# Shaping a nanobody against a Rhizobium DUF982 protein

A helical phenylalanine, approached by both CDR2 and CDR3 of the starting nanobody, marks this site on a DUF982 domain-containing protein from Rhizobium.

Target sequence: MKRQWWNDPVNVETCIFGRYVIVNSTESAAQYMFEEWRGDRSATAFQAVMQALFDAHDGKLPIDDARAAFMTAVENAGLRFAADKI

Starting nanobody: DVQLVESGGGLVQPGGSLRLSCAASGRPFDMYPMGWFRQAPGKEREFVVAINPLNKTYDAVSLEGRFTISRDNAKNTVYLQINSLRPEDTAVYYCASPADPLETRLPRESRYDYWGQGTLVTVSS

Computed backbone of the complex, before any changes:
Amino acid sequence: MKRQWWNDPVNVETCIFGRYVIVNSTESAAQYMFEEWRGDRSATAFQAVMQALFDAHDGKLPIDDARAAFMTAVENAGLRFAADKI
Amino acid sequence: DVQLVESGGGLVQPGGSLRLSCAASGRPFDMYPMGWFRQAPGKEREFVVAINPLNKTYDAVSLEGRFTISRDNAKNTVYLQINSLRPEDTAVYYCASPADPLETRLPRESRYDYWGQGTLVTVSS
């Protein structure tokens, strides 16, 4: 399996408060969605980001657009990025 | 390790129905696509049906919708419902799954990394 690395990794809150993980590829984003996402997997938000990740994996969507869809879904779910510059 | 175990095969009459089960273990079940293949005596293994993590299904067109896949994530089990059974459906049926959770070429046998041992379905003539 060939990974689609992100130029700009994100540090994302897990389902455990105060814990963060690095998401740095289309594949690690998919893993995050299944392991850390606590919302309903039938919900439109989950389905939309997973479809974007599938499309990027298949070369049908630019990697940066899949990353943006992932960040939007995480933000809308109330999960945080580690936004500190240090 | 990933294990897939099929069950539910047997002898059935033409026109009947049968439900096969595939119990999965060894990794997060709902993260991966699941597929059913079959191999009749003397023939190449062929694609029957698959389901992806978003519950989108993929069917072999030649089977005319007689085969339906479903999954029960709580039981880590995928099912194959076979309706209107015909003698040409006699085969060993295999459950299979890719290692890649983002795999989309689900009719392609070469994309599947884990395979069950198979369950025999015999349709009497």

That residue is target Phe54, and binder Pro53, Leu54, Leu102 and Thr104 all begin in contact with it. Numbering runs sequentially along each chain and follows no antibody scheme. All structures here are predictions, and every effect on binding is computed from them rather than measured. Each variant is built on and compared with the best design so far, called the incumbent.

## Variant 1

Q: What do P101V and L102W do together in CDR3?

A: They are expected to hurt greatly. Binder Pro101 only grazes target Phe54, but Leu102 nestles among target Thr26, Glu27, Ala30, Phe54 and His57. The variant cannot be placed reliably on the target. Tryptophan may be too large for that space, though the proline's loss could also matter.

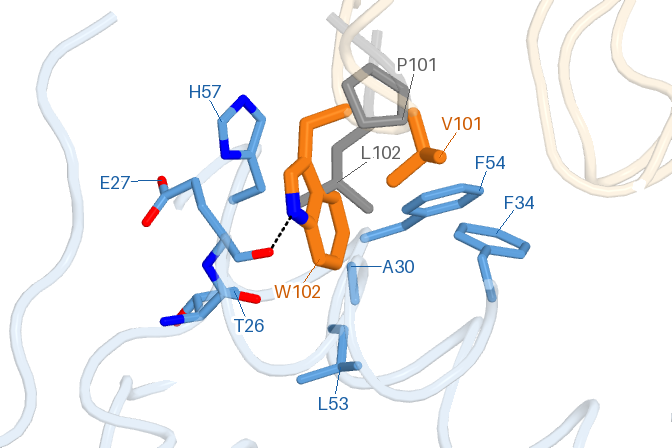
L102W and P101V near target Ala30, Phe54 and His57, with old side chains gray, new ones orange and target residues blue. These views use one predicted model apiece and draw its polar contacts as dashes; a bond that most other predictions lack is treated as absent in the text.

## Variant 2

Q: How does L102F fare alongside T104L?

A: The pair is computed to be very unfavorable, and no trustworthy complex emerges. In the incumbent, binder Thr104 rests against target Phe54 and hydrogen-bonds to Asp58. Leucine has no hydroxyl to make that bond, while phenylalanine puts a rigid ring at the enclosed position 102. Either could be responsible.

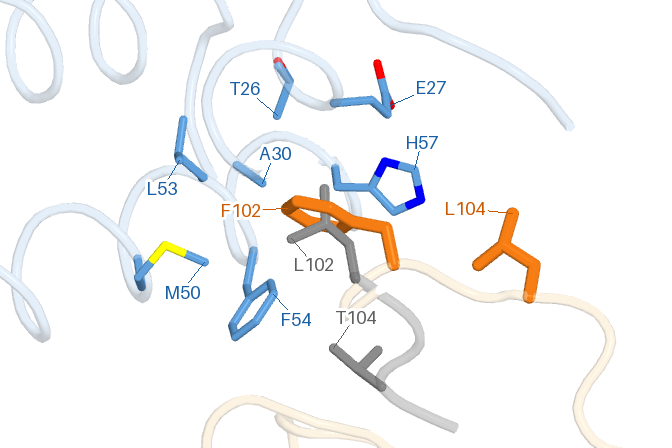
L102F and T104L beside target Thr26, Leu53, Phe54 and His57.

## Variant 3

Q: What happens with L54Y in CDR2 and T104I in CDR3?

A: A much weaker binder is expected, with no dependable binding geometry. Binder Leu54 lies against target Gln47, Met50 and Phe54, a largely nonpolar patch that may accommodate tyrosine poorly. Isoleucine keeps threonine's branching at 104 but gives up the hydroxyl that reaches target Asp58.

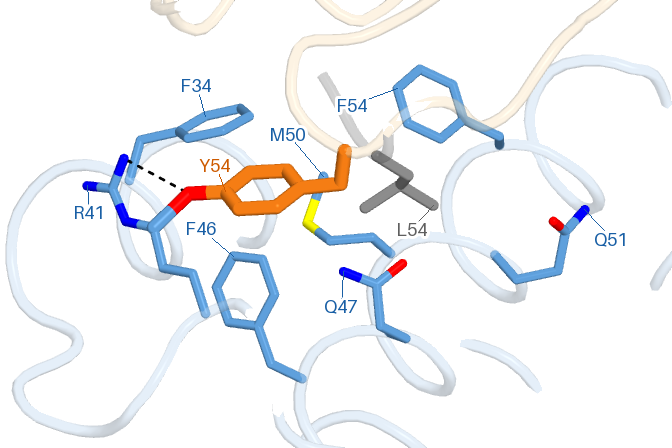
L54Y among target Phe34, Gln47, Met50 and Phe54.

## Variant 4

Q: What about combining L102F with T104I?

A: This is expected to hurt badly, so the starting design remains the incumbent. The complex is too uncertain to reveal new contacts. Crowding near target His57 and loss of the hydrogen bond to target Asp58 are both plausible causes, and this pairing cannot separate them.

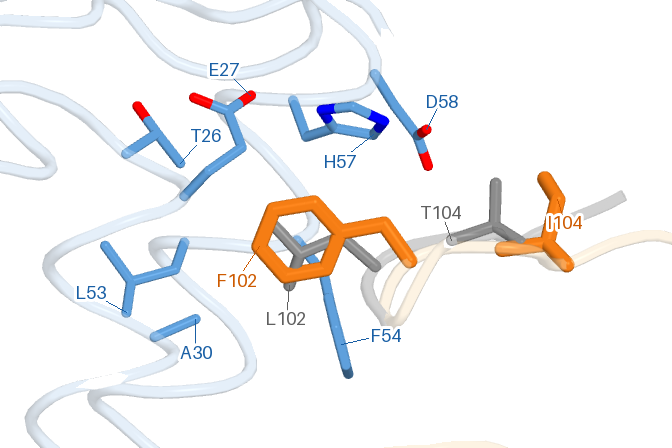
L102F and T104I with target Ala30, Phe54, His57 and Asp58.

## Variant 5

Q: What follows from K56N in CDR2 and P101L in CDR3?

A: The pair is expected to help, and both substitutions enter the incumbent. Binder position 56 has no lasting target contact as lysine or asparagine. Leu101 reaches target Ala30, whereas proline merely brushed Phe54. Binder Met31 also gains contact with target Glu35, and Leu102 forms a backbone hydrogen bond to target His57. Better nonpolar packing at 101 is a reasonable inference, but neither substitution is tested alone.

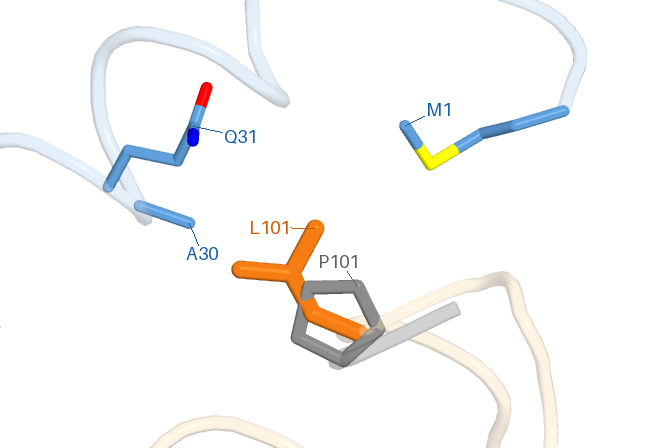
P101L near target Met1, Ala30 and Gln31.

## Variant 6

Q: What does D100L do on its own?

A: It is computed to be favorable and is carried forward. Binder Asp100 touched target Met1 and hydrogen-bonded to His57; leucine instead lies along target Met1, Lys2, Arg3 and Glu27. Replacing a negative charge with a nonpolar group beside the acidic Glu27 may explain the gain.

The neighboring contacts shift too. Binder Tyr32 now hydrogen-bonds to target Gln31, while Leu101 meets Gln31 and makes a backbone hydrogen bond to Glu27. Binder Leu102 gives up its packing against Glu27 and its backbone bond to His57.

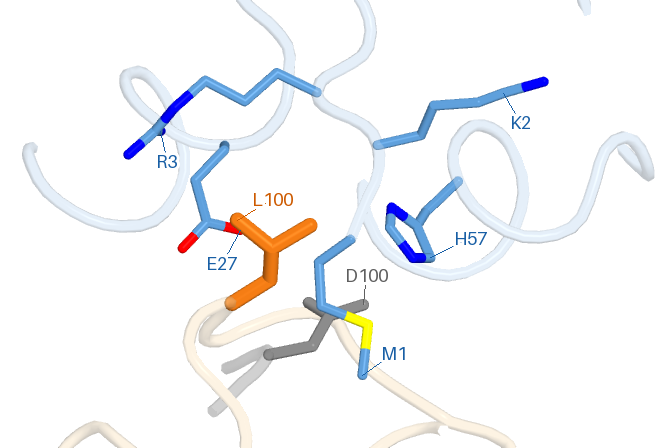
D100L beside target Met1, Lys2, Arg3, Glu27 and His57.

## Variant 7

Q: How does T104Y change the picture?

A: The variant is expected to be a far weaker binder. Tyrosine leans on target His57 and Asp58 but loses threonine's hydrogen bond to Asp58 and its contact with Phe54. Binder Pro53 regains contact with Phe54, which does not compensate. The long ring probably carries the hydroxyl beyond the spot where it can bond.

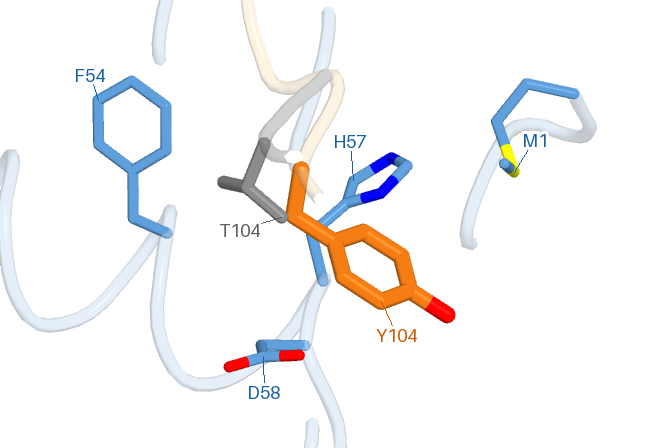
T104Y with target Phe54, His57 and Asp58.

## Variant 8

Q: What comes of P53V with S110W?

A: The result is computed to be strongly unfavorable, and its placement on the target is uncertain. Binder Pro53 sits against target Phe34, and its ring may also hold CDR2 in shape. Binder Ser110 has no regular target partner, so contacts cannot say what tryptophan does there.

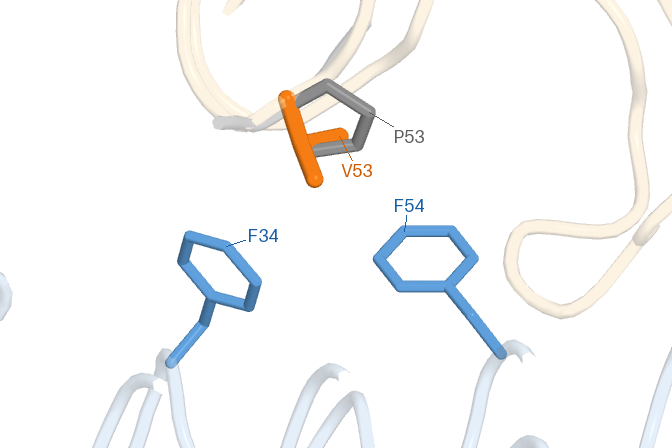
P53V laid onto the earlier design's pose, near target Phe34 and Phe54.

## Variant 9

Q: How do Y32H in CDR1 and L100V in CDR3 perform?

A: Together they are expected to hurt severely. Histidine loses the hydrogen bond from binder Tyr32 to target Gln31. Valine only skims target Glu27 and His57, where leucine lay against Glu27 and the target's N-terminus. Both replacements are shorter, so insufficient reach is a likely explanation.

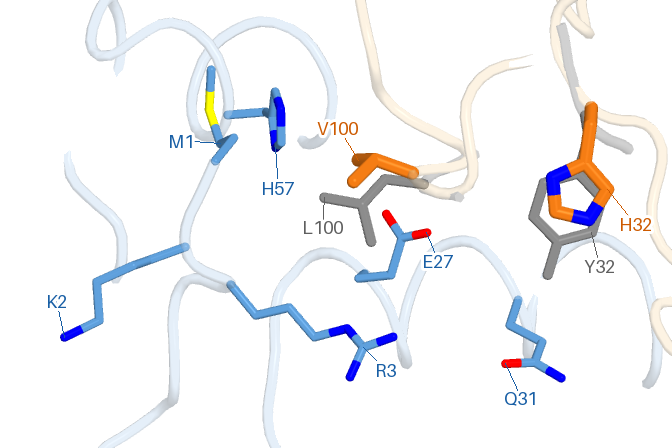
L100V and Y32H near target Met1, Glu27, Gln31 and His57.

## Variant 10

Q: What is the effect of L100N and L101R?

A: A far weaker binder is expected, and no convincing complex is predicted. Binder Leu101 lies against target Ala30, Gln31 and Phe34, a surface that offers little to a buried positive charge. Asparagine also makes position 100 polar again. Either substitution could undo the loop's nonpolar packing.

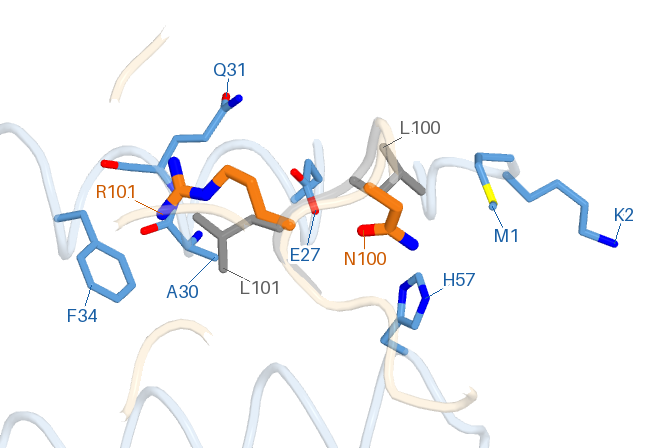
L101R and L100N laid onto the earlier design's pose, by target Glu27, Ala30, Gln31 and Phe34.

## Variant 11

Q: What if Y32H is paired with D113S?

A: This is computed to be unfavorable. The hydrogen bond to target Gln31 disappears again, although binder Pro53 picks up target Phe54. Binder position 113 makes no persistent contact before or after. Both His32 variants point toward a useful role for tyrosine, but neither isolates it.

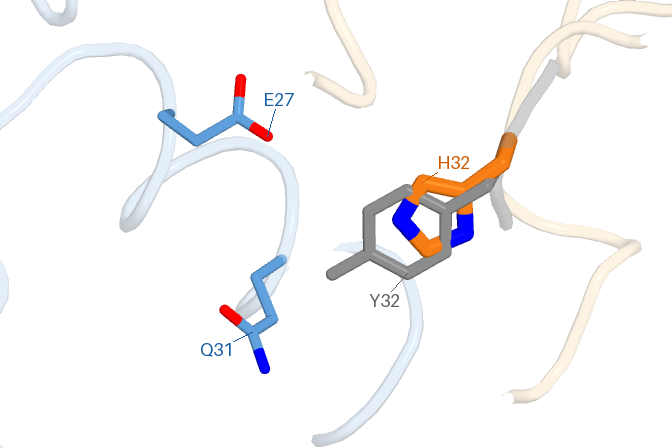
Y32H beside target Glu27 and Gln31.

## Variant 12

Q: What do the aromatic substitutions E103Y and D113W bring?

A: They are expected to hurt a great deal, leaving no reliable docking arrangement. Binder Glu103 only brushes target Met1 and His57, and Asp113 has no stable target contact. The contacts do not explain a loss this large; bulky rings might alter how CDR3 folds.

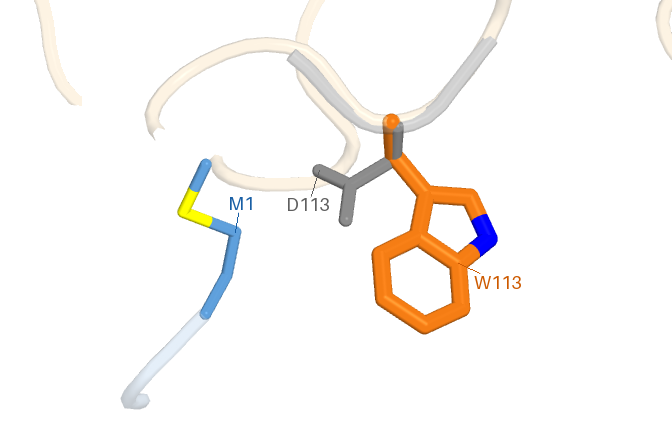
D113W laid onto the earlier design's pose, with target Met1.

## Variant 13

Q: How does L100I compare?

A: Predicted binding is essentially unchanged, and the incumbent keeps leucine. Isoleucine still rests on target Glu27 but lets go of Met1, Lys2 and Arg3. This suggests that the N-terminal contacts are dispensable, and that a sufficiently large nonpolar side chain beside Glu27 matters more.

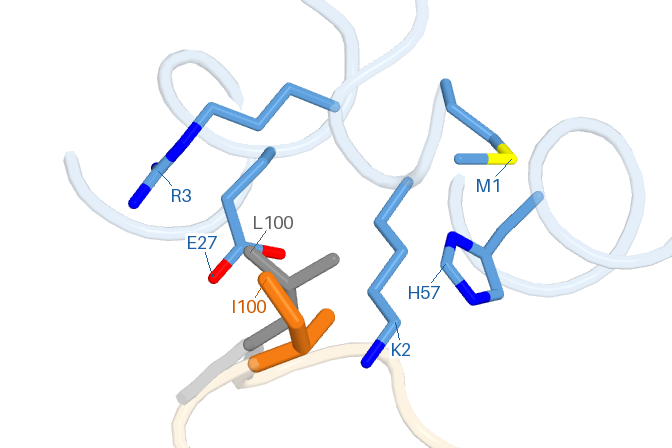
L100I near target Met1, Lys2, Arg3 and Glu27.

## Variant 14

Q: What happens when E103G removes a side chain from CDR3?

A: The substitution is computed to be highly unfavorable. Glutamate grazes target Met1 and His57, glycine grazes Met1 and Phe54, and binder Thr104 loses its packing against Phe54. These small shifts hardly account for the outcome. Glycine's flexibility may loosen the loop between binder Leu102 and Thr104.

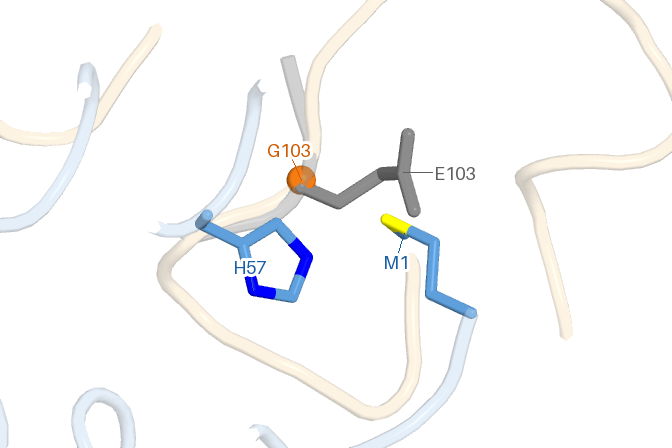
E103G with target Met1 and His57.

## Variant 15

Q: Where do M31I and L102F lead?

A: This variant is expected to be a much weaker binder, and its position on the target is unresolved. Binder Met31 lies across target Phe34 and Glu35, which branched isoleucine may struggle to reach. Binder Leu102 is surrounded by target Thr26, Ala30, Leu53, Phe54 and His57. Aromatic residues at 102 repeatedly accompany large losses, suggesting a tight fit, though always alongside another substitution.

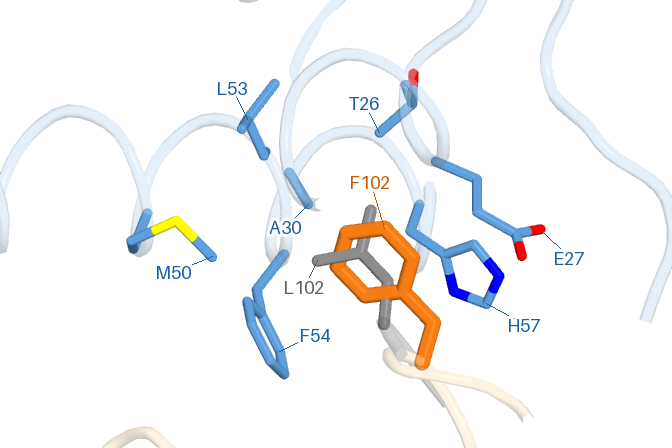
L102F among target Thr26, Ala30, Leu53, Phe54 and His57.

## Variant 16

Q: What do A99V and T104S do together?

A: They are expected to give a stronger binder, which becomes the incumbent. Binder position 99 makes only glancing contact with target Glu27 as either alanine or valine. Ser104 keeps the hydrogen bond to target Asp58 while shedding threonine's packing against Phe54 and Asp58. A short side chain with a hydroxyl therefore seems sufficient. No new contact explains the gain, and neither substitution can take sole credit.

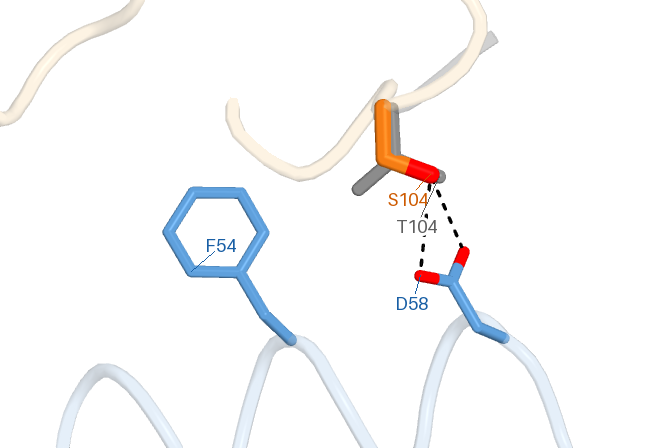
T104S beside target Phe54 and Asp58.

## Variant 17

Q: How does N52Y with E103V turn out?

A: The pair is expected to hurt heavily, and the modelled complex is unreliable. Binder Asn52 lightly touches target Phe54, as Glu103 does target His57, so little direct contact is at stake. A bulky ring in CDR2 or a branched residue in CDR3 might distort the loops.

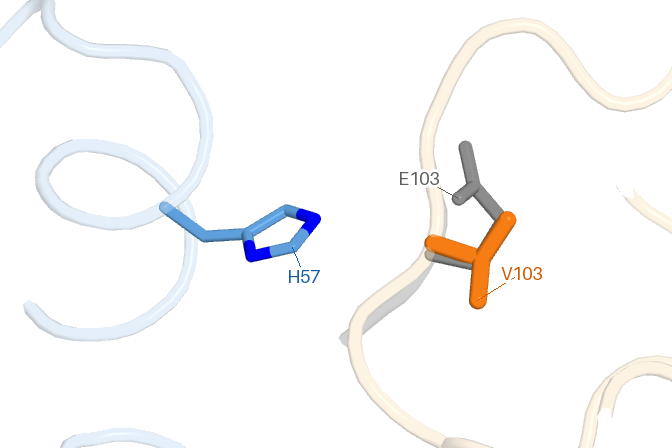
E103V near target His57.

## Variant 18

Q: What results from P53R and D113T?

A: They are computed to be very unfavorable, with no credible bound arrangement, and the incumbent stands. Arginine puts a long, charged side chain where compact binder Pro53 meets target Phe34, probably a poor match. Binder Asp113 has no consistent target contact, but an indirect effect of replacing it cannot be excluded.

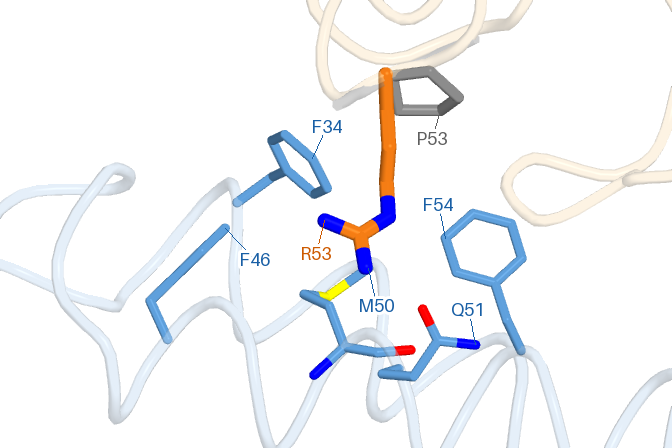
P53R laid onto the earlier design's pose, near target Phe34, Met50 and Phe54.

## The final design

Variant 16 is the best overall. It carries K56N, A99V, D100L, P101L and T104S, and is expected to be a far stronger binder than the starting nanobody.

Final sequence: DVQLVESGGGLVQPGGSLRLSCAASGRPFDMYPMGWFRQAPGKEREFVVAINPLNNTYDAVSLEGRFTISRDNAKNTVYLQINSLRPEDTAVYYCASPVLLLESRLPRESRYDYWGQGTLVTVSS

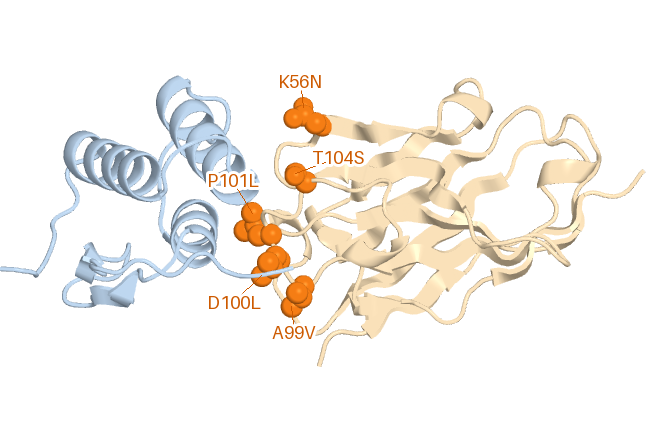
The whole final complex, with the target pale blue, the binder pale orange and side chains that differ from the start as orange spheres.

## What this target wants from a binder

The predictions favor a run of aliphatic side chains in CDR3. In the confidently modelled final interface, binder Leu100 lies beside target Glu27, where isoleucine serves about as well. Binder Leu101 covers target Ala30, Gln31 and Phe34, while Leu102 fits among target Thr26, Ala30, Leu53, Phe54 and His57. The other loops extend this nonpolar surface, with binder Met31 and Pro53 on target Phe34, and binder Leu54 on target Met50 and Phe54.

Polar contacts complete the favored interface. A small hydroxyl-bearing residue at binder position 104 bonds to target Asp58, binder Tyr32 bonds to target Gln31, and binder Asp30 forms a salt bridge with target Arg41. Binder Leu101 and Leu102 also make backbone hydrogen bonds to target Glu27.

The predictions argue most directly against tyrosine at binder position 104 and glycine at 103. Paired substitutions also caution, less conclusively, against aromatic rings at 54 or 102, polar or charged residues at 100 and 101, aliphatic residues at 104, and replacing Tyr32 or Pro53.